How does a nanobody hold on to a surface that mixes charged, polar and greasy groups? This site on phosphoribosyl-ATP pyrophosphatase from Candidatus Endolissoclinum faulkneri sets arginine, lysine and acidic side chains among tyrosines and leucines, across helices and a loop. A binder has to complement both the charges and the shape.

The target sequence is: MLLVLLLDRAIEYSMSSSHVLDRLVSTIASRRNDNLETSYTARLLSSGPLRSAQKVGEEAVEVAIEATLGNNDTLISESADLLYHLLVLWVSMGVSSDEVWAKLEEREKI

The starting nanobody is: QVQLQESGGGLVQAGGSLRLSCAASGTIDDLSLRGWYRQAPGKERELVASILDTGTTNYADSVKGRFTISRDNAKNTVYLQMNSLKPEDTAVYYCAVNIVKSWRSDKPIDYWGQGTQVTVSS

Computed backbone of the complex, before any changes:
Amino acid sequence: MLLVLLLDRAIEYSMSSSHVLDRLVSTIASRRNDNLETSYTARLLSSGPLRSAQKVGEEAVEVAIEATLGNNDTLISESADLLYHLLVLWVSMGVSSDEVWAKLEEREKI
Amino acid sequence: QVQLQESGGGLVQAGGSLRLSCAASGTIDDLSLRGWYRQAPGKERELVASILDTGTTNYADSVKGRFTISRDNAKNTVYLQMNSLKPEDTAVYYCAVNIVKSWRSDKPIDYWGQGTQVTVSS
Repeated sequence: MLLVLLLDRAIEYSMSSSHVLDRLVSTIASRRNDNLETSYTARLLSSGPLRSAQKVGEEAVEVAIEATLGNNDTLISESADLLYHLLVLWVSMGVSSDEVWAKLEEREKI
Repeated sequence: QVQLQESGGGLVQAGGSLRLSCAASGTIDDLSLRGWYRQAPGKERELVASILDTGTTNYADSVKGRFTISRDNAKNTVYLQMNSLKPEDTAVYYCAVNIVKSWRSDKPIDYWGQGTQVTVSS
């Protein structure tokens, strides 16, 4: 009985809606072997982590520019692109997003 | 706009070699895929080899070990070195540039050359 309740709780947790960033990480990882002719993500992963790191820097600069100019709609769009490229970089380096979330949770205690 | 010009095709004996060149005019974005395709009579066009701007290559199984794709960024040119040619390699060879601009599933943009004939006699 207790074990069944614990398993049911674990199944319910795994079936709950996950955050969009967790879903995006899963999507990025699933595209690693996609056709290079059609998949930007597959091309980026195939190019190695240096190219992903360069894209992170480029998008971070765009975010800063749009924030300075007060262009909130574009800031939102560039922020989404930055987050995407950061997740690609983690996947290419073998860094789990859970490790990053755990680091953020640790820091919330301040 | 990207314009592509192939050169280097021709008639060659089986076992011979040819080098195809594809010069591009215009600016080609990073993460573009440049490649060679071929179409033999009565067959669909198929990928032969491709190369990313970072140097990552991909080859069709039928040409692995015999063909080598390379690029010269200063000349905006991609090459296909074809060794140990077989009659089965006879086809029109096309170069292409394939651009996917966004992770948001934008449709790819393709630019094609006019094609160059490669004929391998037995």

All structures and binding outcomes here are computed, with nothing measured. Numbering runs sequentially along each chain, not by an antibody scheme. Each design changes the binder and is compared with the best design so far, initially the starting nanobody.

## Positions 30 and 52

The binder's Asp30, in CDR1, forms salt bridges with target Arg51 and Lys55 but lies near the like-charged Glu58. Its Leu52, in CDR2, packs against target Arg43. Would you expect D30Y with L52W to loosen the hold?

Yes, the predicted hold loosens, and no reliable pose emerges. Lost charge pairing or added bulk could be responsible.

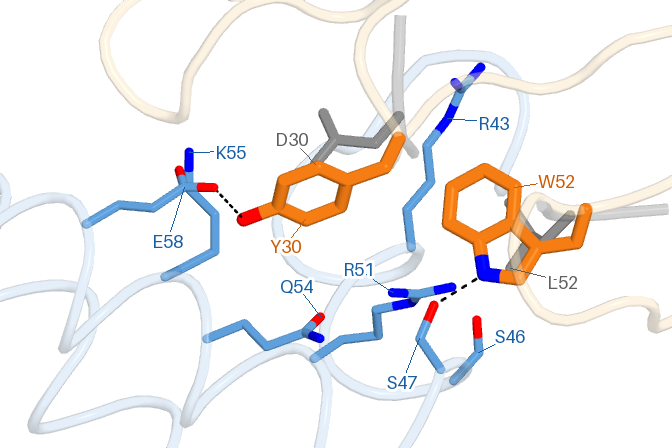
D30Y and L52W near target Arg43, Arg51 and Lys55, with old side chains gray, new ones orange and target residues blue. The close-ups each come from a single predicted structure, whose polar contacts are dashed; the text goes by what most predictions agree on, which may be fewer bonds.

## Positions 101 and 108

In CDR3, Lys101 grazes target Tyr40, and Pro108 brushes target Glu37 and Thr38. In which direction do K101Y and P108L push binding?

Downward, in the prediction, with the binder's placement uncertain. Such light contacts explain little, though losing proline's rigidity might unsettle the loop.

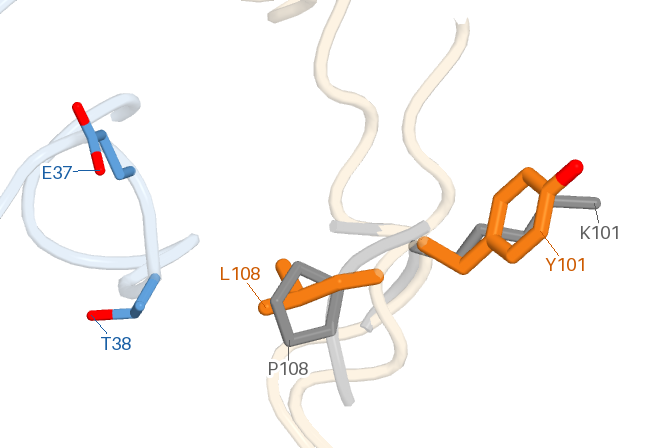
P108L and K101Y, with target Glu37 and Thr38.

## Position 32

Ser32 in CDR1 only just reaches target Arg43. Would S32R be a step backward?

Yes, predicted binding worsens sharply, and no dependable pose is found. A long, positive side chain probably suffers both crowding and repulsion beside the target's arginine.

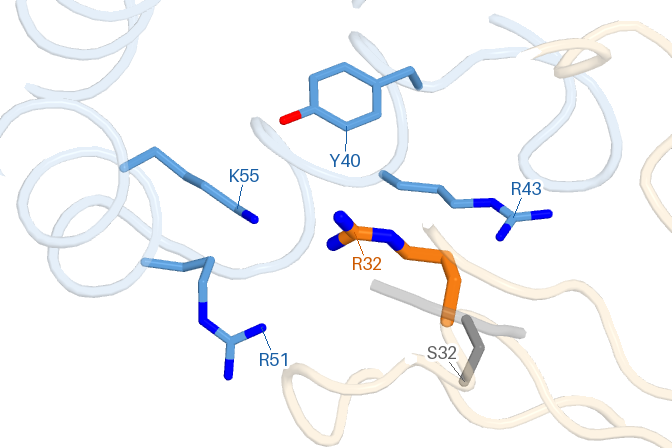
S32R laid onto the earlier pose, near target Arg43, Arg51 and Lys55.

## Positions 33 and 105

Leu33 in CDR1 rests on Leu36 and Glu37 of the target's loop, while Ser105 in CDR3 has no steady contact. Is L33S with S105A affinity-enhancing, affinity-reducing or neutral?

The pair is predicted to reduce affinity, leaving the pose unresolved. Losing leucine's nonpolar packing is the likelier cause, although neither change is tested alone.

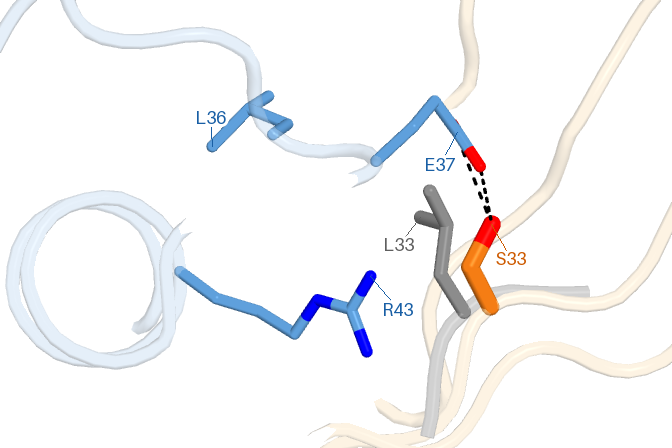
L33S beside target Leu36, Glu37 and Arg43.

## Position 98

Asn98 in CDR3 hydrogen-bonds through its backbone to target Arg43. Does N98D help or harm?

It harms predicted binding badly, and the model cannot place the binder with confidence. An acid near arginine sounds attractive, but target Glu37 is also close. Repulsion there, or the cost of burying a charge, may dominate.

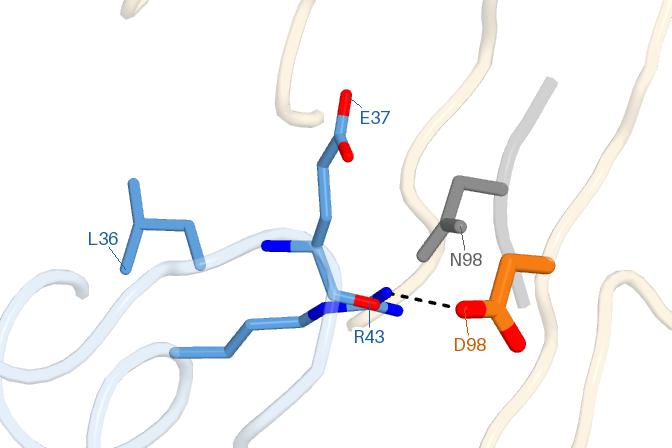
N98D with target Leu36, Glu37 and Arg43.

## Position 103

Trp103 in CDR3 packs against target Tyr40 and Tyr84 and hydrogen-bonds to target Asp81. Should W103V loosen the grip?

Yes, the computed grip weakens, with no trustworthy pose. Valine is presumably too small to span the tyrosines, and its side chain cannot donate a hydrogen bond.

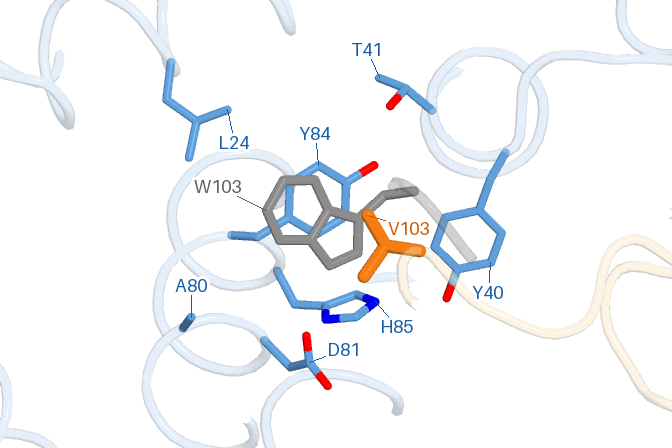
W103V among target Tyr40, Asp81 and Tyr84.

## Positions 31 and 32

Leu31 in CDR1 nestles against target Tyr40, Leu44 and Lys55, and its backbone hydrogen-bonds to target Arg43, which Ser32 grazes. Which way do L31W and S32R move binding?

Steeply downward in the model, with no settled pose. S32R alone already causes a large predicted loss, so this says little about tryptophan at 31.

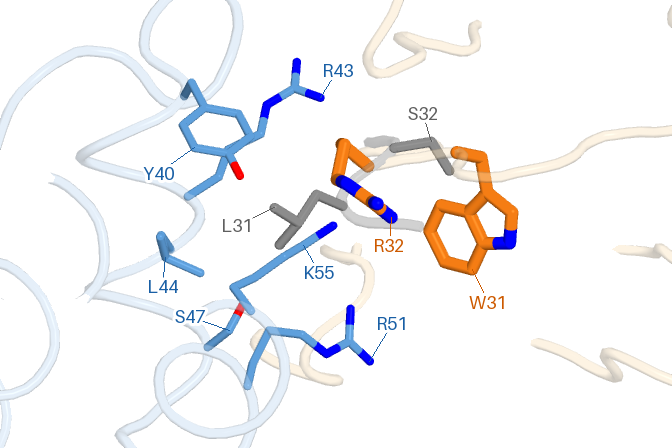
L31W and S32R laid onto the earlier pose, near target Tyr40, Arg43 and Leu44.

## Positions 52, 54 and 103

Leu52 leans on target Arg43, Thr54 in CDR2 packs and hydrogen-bonds with target Ser47, and Trp103 meets target Tyr40, Tyr84 and Asp81. Are L52W, T54R and W103Y together a setback?

Yes, a large predicted one, and the pose is uncertain. Arginine at 54 could be repelled by target Arg51, but either aromatic replacement might also fit poorly.

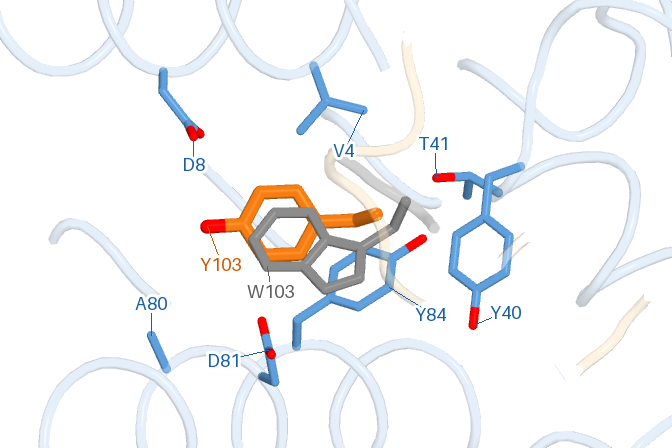
W103Y with target Tyr40, Asp81 and Tyr84.

## Positions 30, 33 and 99

Asp30 pairs with target Arg51 and Lys55, Leu33 covers target Leu36 and Glu37, and Ile99 in CDR3 skims target Arg43. How would you classify the effect of D30E, L33P and I99N on affinity?

Strongly reducing, by prediction, with no convincing pose. Glutamate keeps the charge, so suspicion falls more on proline distorting CDR1 or on the loss of nonpolar bulk at 99.

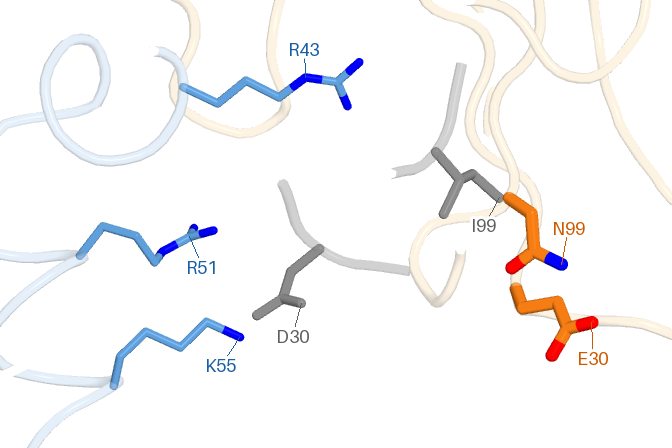
D30E and I99N laid onto the earlier pose, with target Arg43, Arg51 and Lys55.

## Position 58

Asn58 in CDR2 makes no lasting contact with the target. Does N58Q help or hurt?

It helps predicted binding, and this becomes the best design so far. Gln58 packs on target Leu36, probably because its extra methylene supplies the reach. The gain comes even though the binder's framework Tyr37 stops packing against target Glu37.

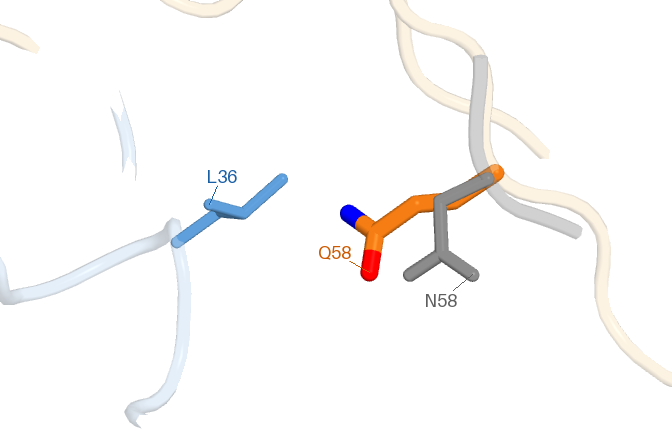
N58Q beside target Leu36.

## Positions 54 and 100

With Gln58 in place, Thr54 hydrogen-bonds to target Ser47 and packs against it and Arg51. Val100 in CDR3 lies on target Thr38, Tyr40 and Arg43. Would you expect T54S with V100I to loosen the hold?

No, the modelled hold tightens, and both changes carry forward. Ser54 keeps its contacts with Ser47 but leaves Arg51, while Ile100 adds target Ser39 to valine's partners. Fuller packing against the target's loop is a plausible reason, though the changes are not separated.

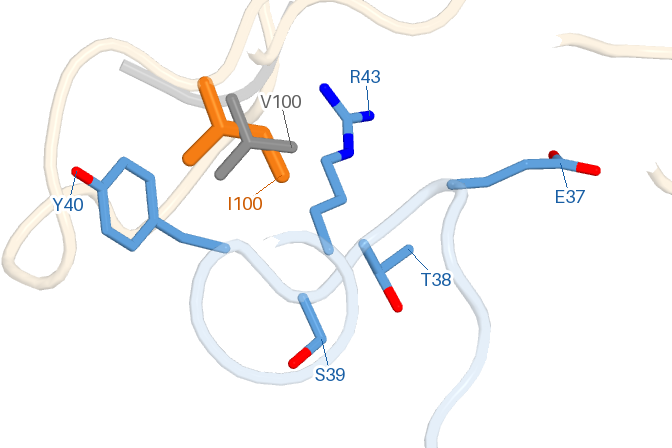
V100I against target Thr38, Ser39, Tyr40 and Arg43.

## Positions 32, 98 and 99

Ser32 and Ile99 lightly touch target Arg43. Asn98 now hydrogen-bonds to Arg43 through both backbone and side chain, and also to the backbone of target Glu37. Where do S32N, N98S and I99T send binding?

Far downward in the prediction, with the binder's position in doubt. All three sit near Arg43 and could disturb the fit around it, but none can be singled out.

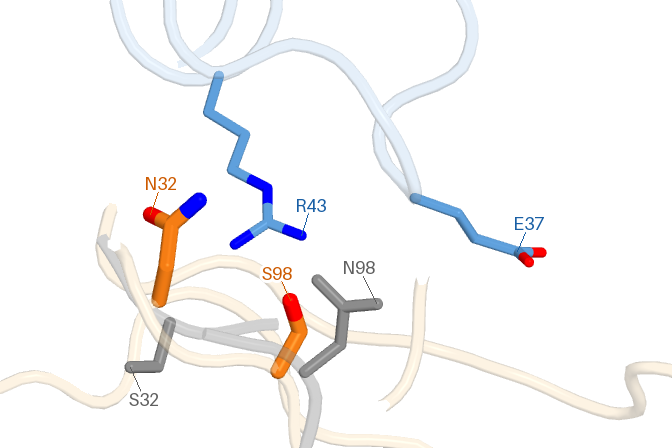
N98S and S32N laid onto the earlier pose, near target Glu37 and Arg43.

## Position 53

Asp53 in CDR2 began with a salt bridge to target Arg51, but has no steady contact in the best design so far. Would D53N be a step backward?

No, more like standing still in predicted binding, and it is not kept. Asn53 just brushes Arg51. With the salt bridge already gone, the charge apparently contributes little.

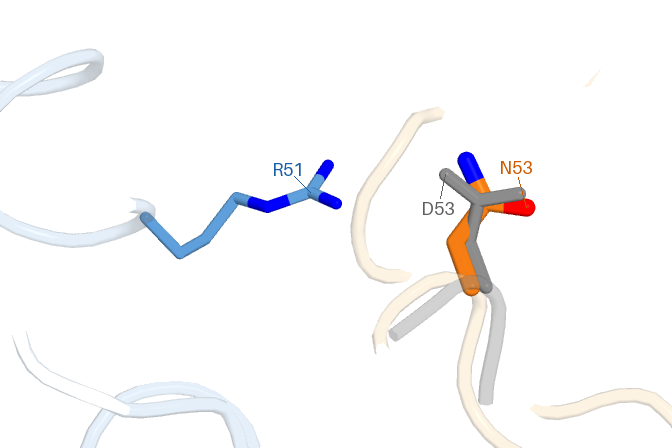
D53N near target Arg51.

## Position 104

Arg104 in CDR3 forms a salt bridge with target Asp81. Does R104S raise affinity, lower it or leave it alone?

Predicted affinity stays about level, so Arg104 remains. Ser104 makes no steady contact, which suggests the bridge is worth little, perhaps because water competes well for both charges.

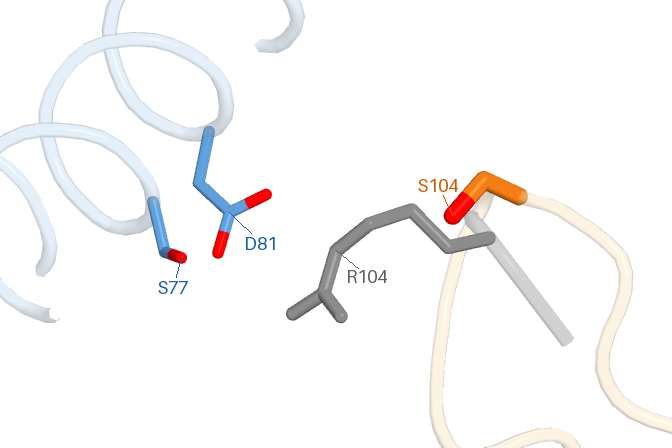
R104S with target Ser77 and Asp81.

## Positions 98 and 110

Asn98 hydrogen-bonds to target Arg43 and Glu37, while Asp110 in CDR3 has no regular partner on the target. Does N98S with D110T help or harm?

Neither, really, in the prediction, and the pair is set aside. Ser98 keeps the bonds to Arg43 but loses the one to Glu37, and Thr110 finds no steady contact. Serine seems tolerated, which points to S32N or I99T in the earlier predicted loss.

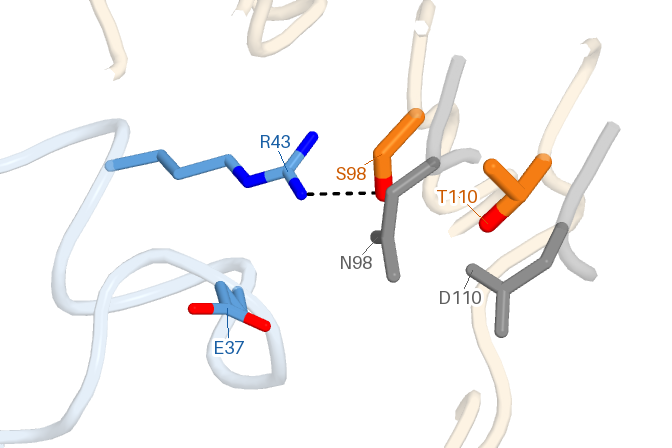
N98S and D110T, with target Glu37 and Arg43.

## Positions 98 and 105

Asn98 again links target Arg43 and Glu37, and Ser105 lacks a stable contact. Should N98S with S105T weaken the hold?

No, the predicted hold is essentially unchanged, and neither change is adopted. Ser98 still bonds to Arg43, and Thr105 gains no steady partner. The binder's Asp106 picks up a salt bridge with target Arg31 and a hydrogen bond to the backbone of target Tyr40, without evident net benefit.

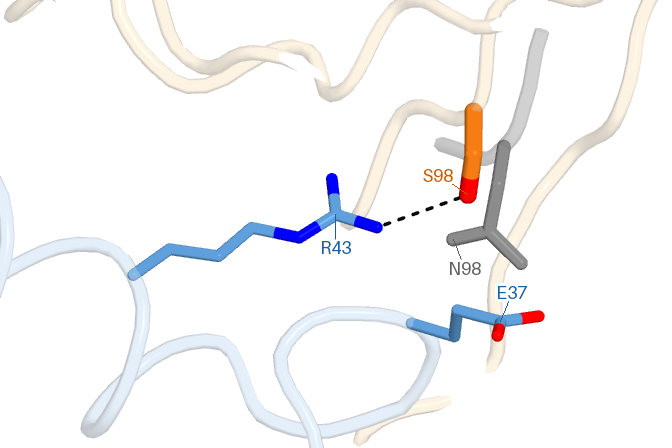
N98S between target Glu37 and Arg43.

## Positions 32, 98 and 104

Ser32 grazes target Arg43, Asn98 bonds to it and to target Glu37, and Arg104 pairs with target Asp81. In which direction do S32A, N98S and R104Y push binding?

Upward, by prediction, and all three join the best design so far. Ala32 still grazes Arg43, Ser98 keeps the hydrogen bonds to it, and Tyr104 only skims Asp81. These contacts do not explain the gain. Since N98S appears in two designs that stayed level, alanine, tyrosine or the combination may be responsible.

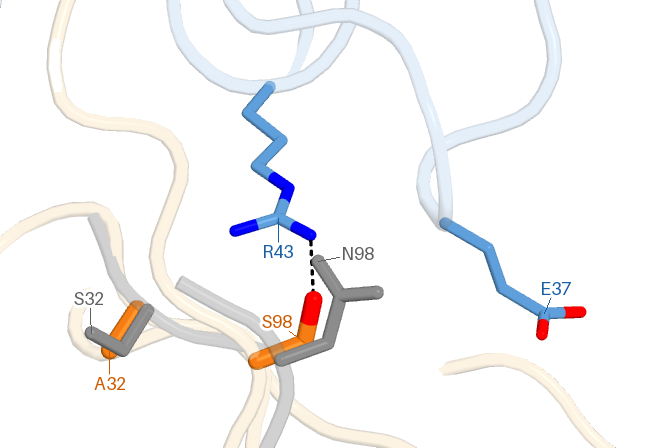
N98S and S32A, with target Glu37 and Arg43.

## Positions 52 and 98

Leu52 packs against target Arg43, and Ser98 hydrogen-bonds to it. Would L52K with S98Y set the binder back?

Yes, predicted binding falls a long way, and no credible pose remains. Lysine brings like charge toward Arg43, and tyrosine may overfill a space that suits serine or asparagine. Either could be enough.

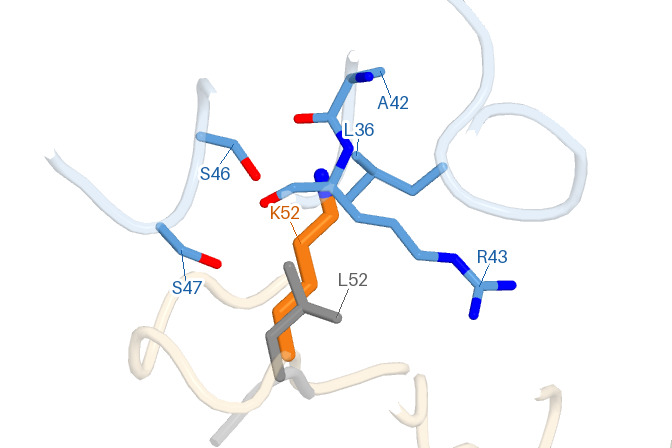
L52K laid onto the earlier pose, near target Arg43, Ser46 and Ser47.

## Position 108

Pro108 makes only glancing contact with target Glu37. Is P108A enhancing, reducing or neutral for affinity?

About neutral in the model, so it is not kept. Ala108 touches Glu37 just as lightly, and the binder's Asp30 regains a salt bridge with target Lys55. Proline's rigidity seems dispensable here, so the earlier predicted loss with K101Y and P108L more likely reflects leucine's bulk or the change at 101.

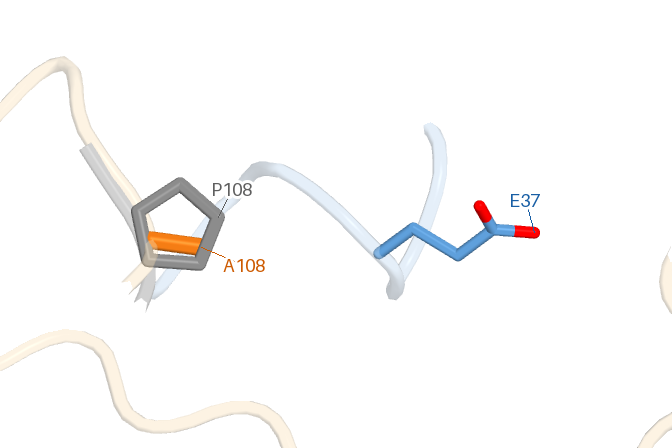
P108A beside target Glu37.

## What this target wants

The best design overall carries S32A, T54S, N58Q, N98S, V100I and R104Y. Its predicted binding is far better than the starting nanobody's, though the modelled interface is only moderately confident.

Its sequence is: QVQLQESGGGLVQAGGSLRLSCAASGTIDDLALRGWYRQAPGKERELVASILDSGTTQYADSVKGRFTISRDNAKNTVYLQMNSLKPEDTAVYYCAVSIIKSWYSDKPIDYWGQGTQVTVSS

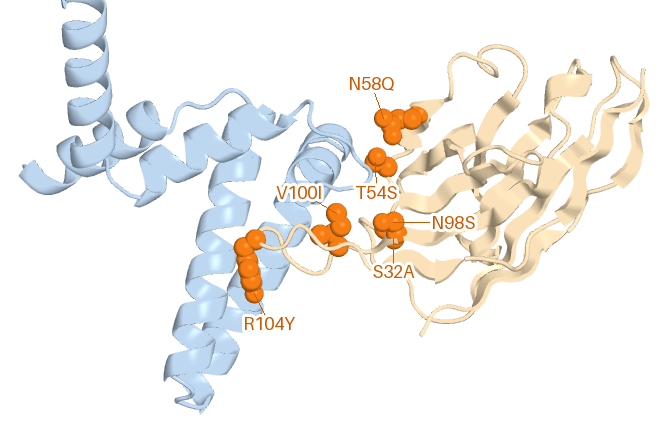
The final complex, with the target pale blue, the binder pale orange and side chains that differ from the start as orange spheres.

The predictions favor a close, uncharged fit around target Arg43. The binder's Leu52 and Ile100 pack against it, while Ser98 and the backbone of Leu31 supply hydrogen bonds. Position 32 does well with alanine or serine, and position 98 with serine or asparagine.

Packing carries much of the rest. The binder's Leu31 meets target Tyr40 and Leu44, and Leu33, Gln58 and Ile100 cover the target's loop from Leu36 to Ser39. Position 103 favors tryptophan, which spans target Tyr40 and Tyr84 and bonds to Asp81. Hydroxyl-bearing binder residues complete the interface, with Tyr37 at target Glu37, Ser54 at Ser47 and Thr56 at the backbone of Ser46.

The predictions argue against arginine at binder position 32, aspartate at 98 and shrinking Trp103 to valine. Designs that replace Leu33, Leu52 or Ile99 also fare worse, though always with other changes present. Salt bridges come and go with little predicted effect, so the model favors preserving the packing and the hydrogen bonds to Arg43 over adding charge pairs.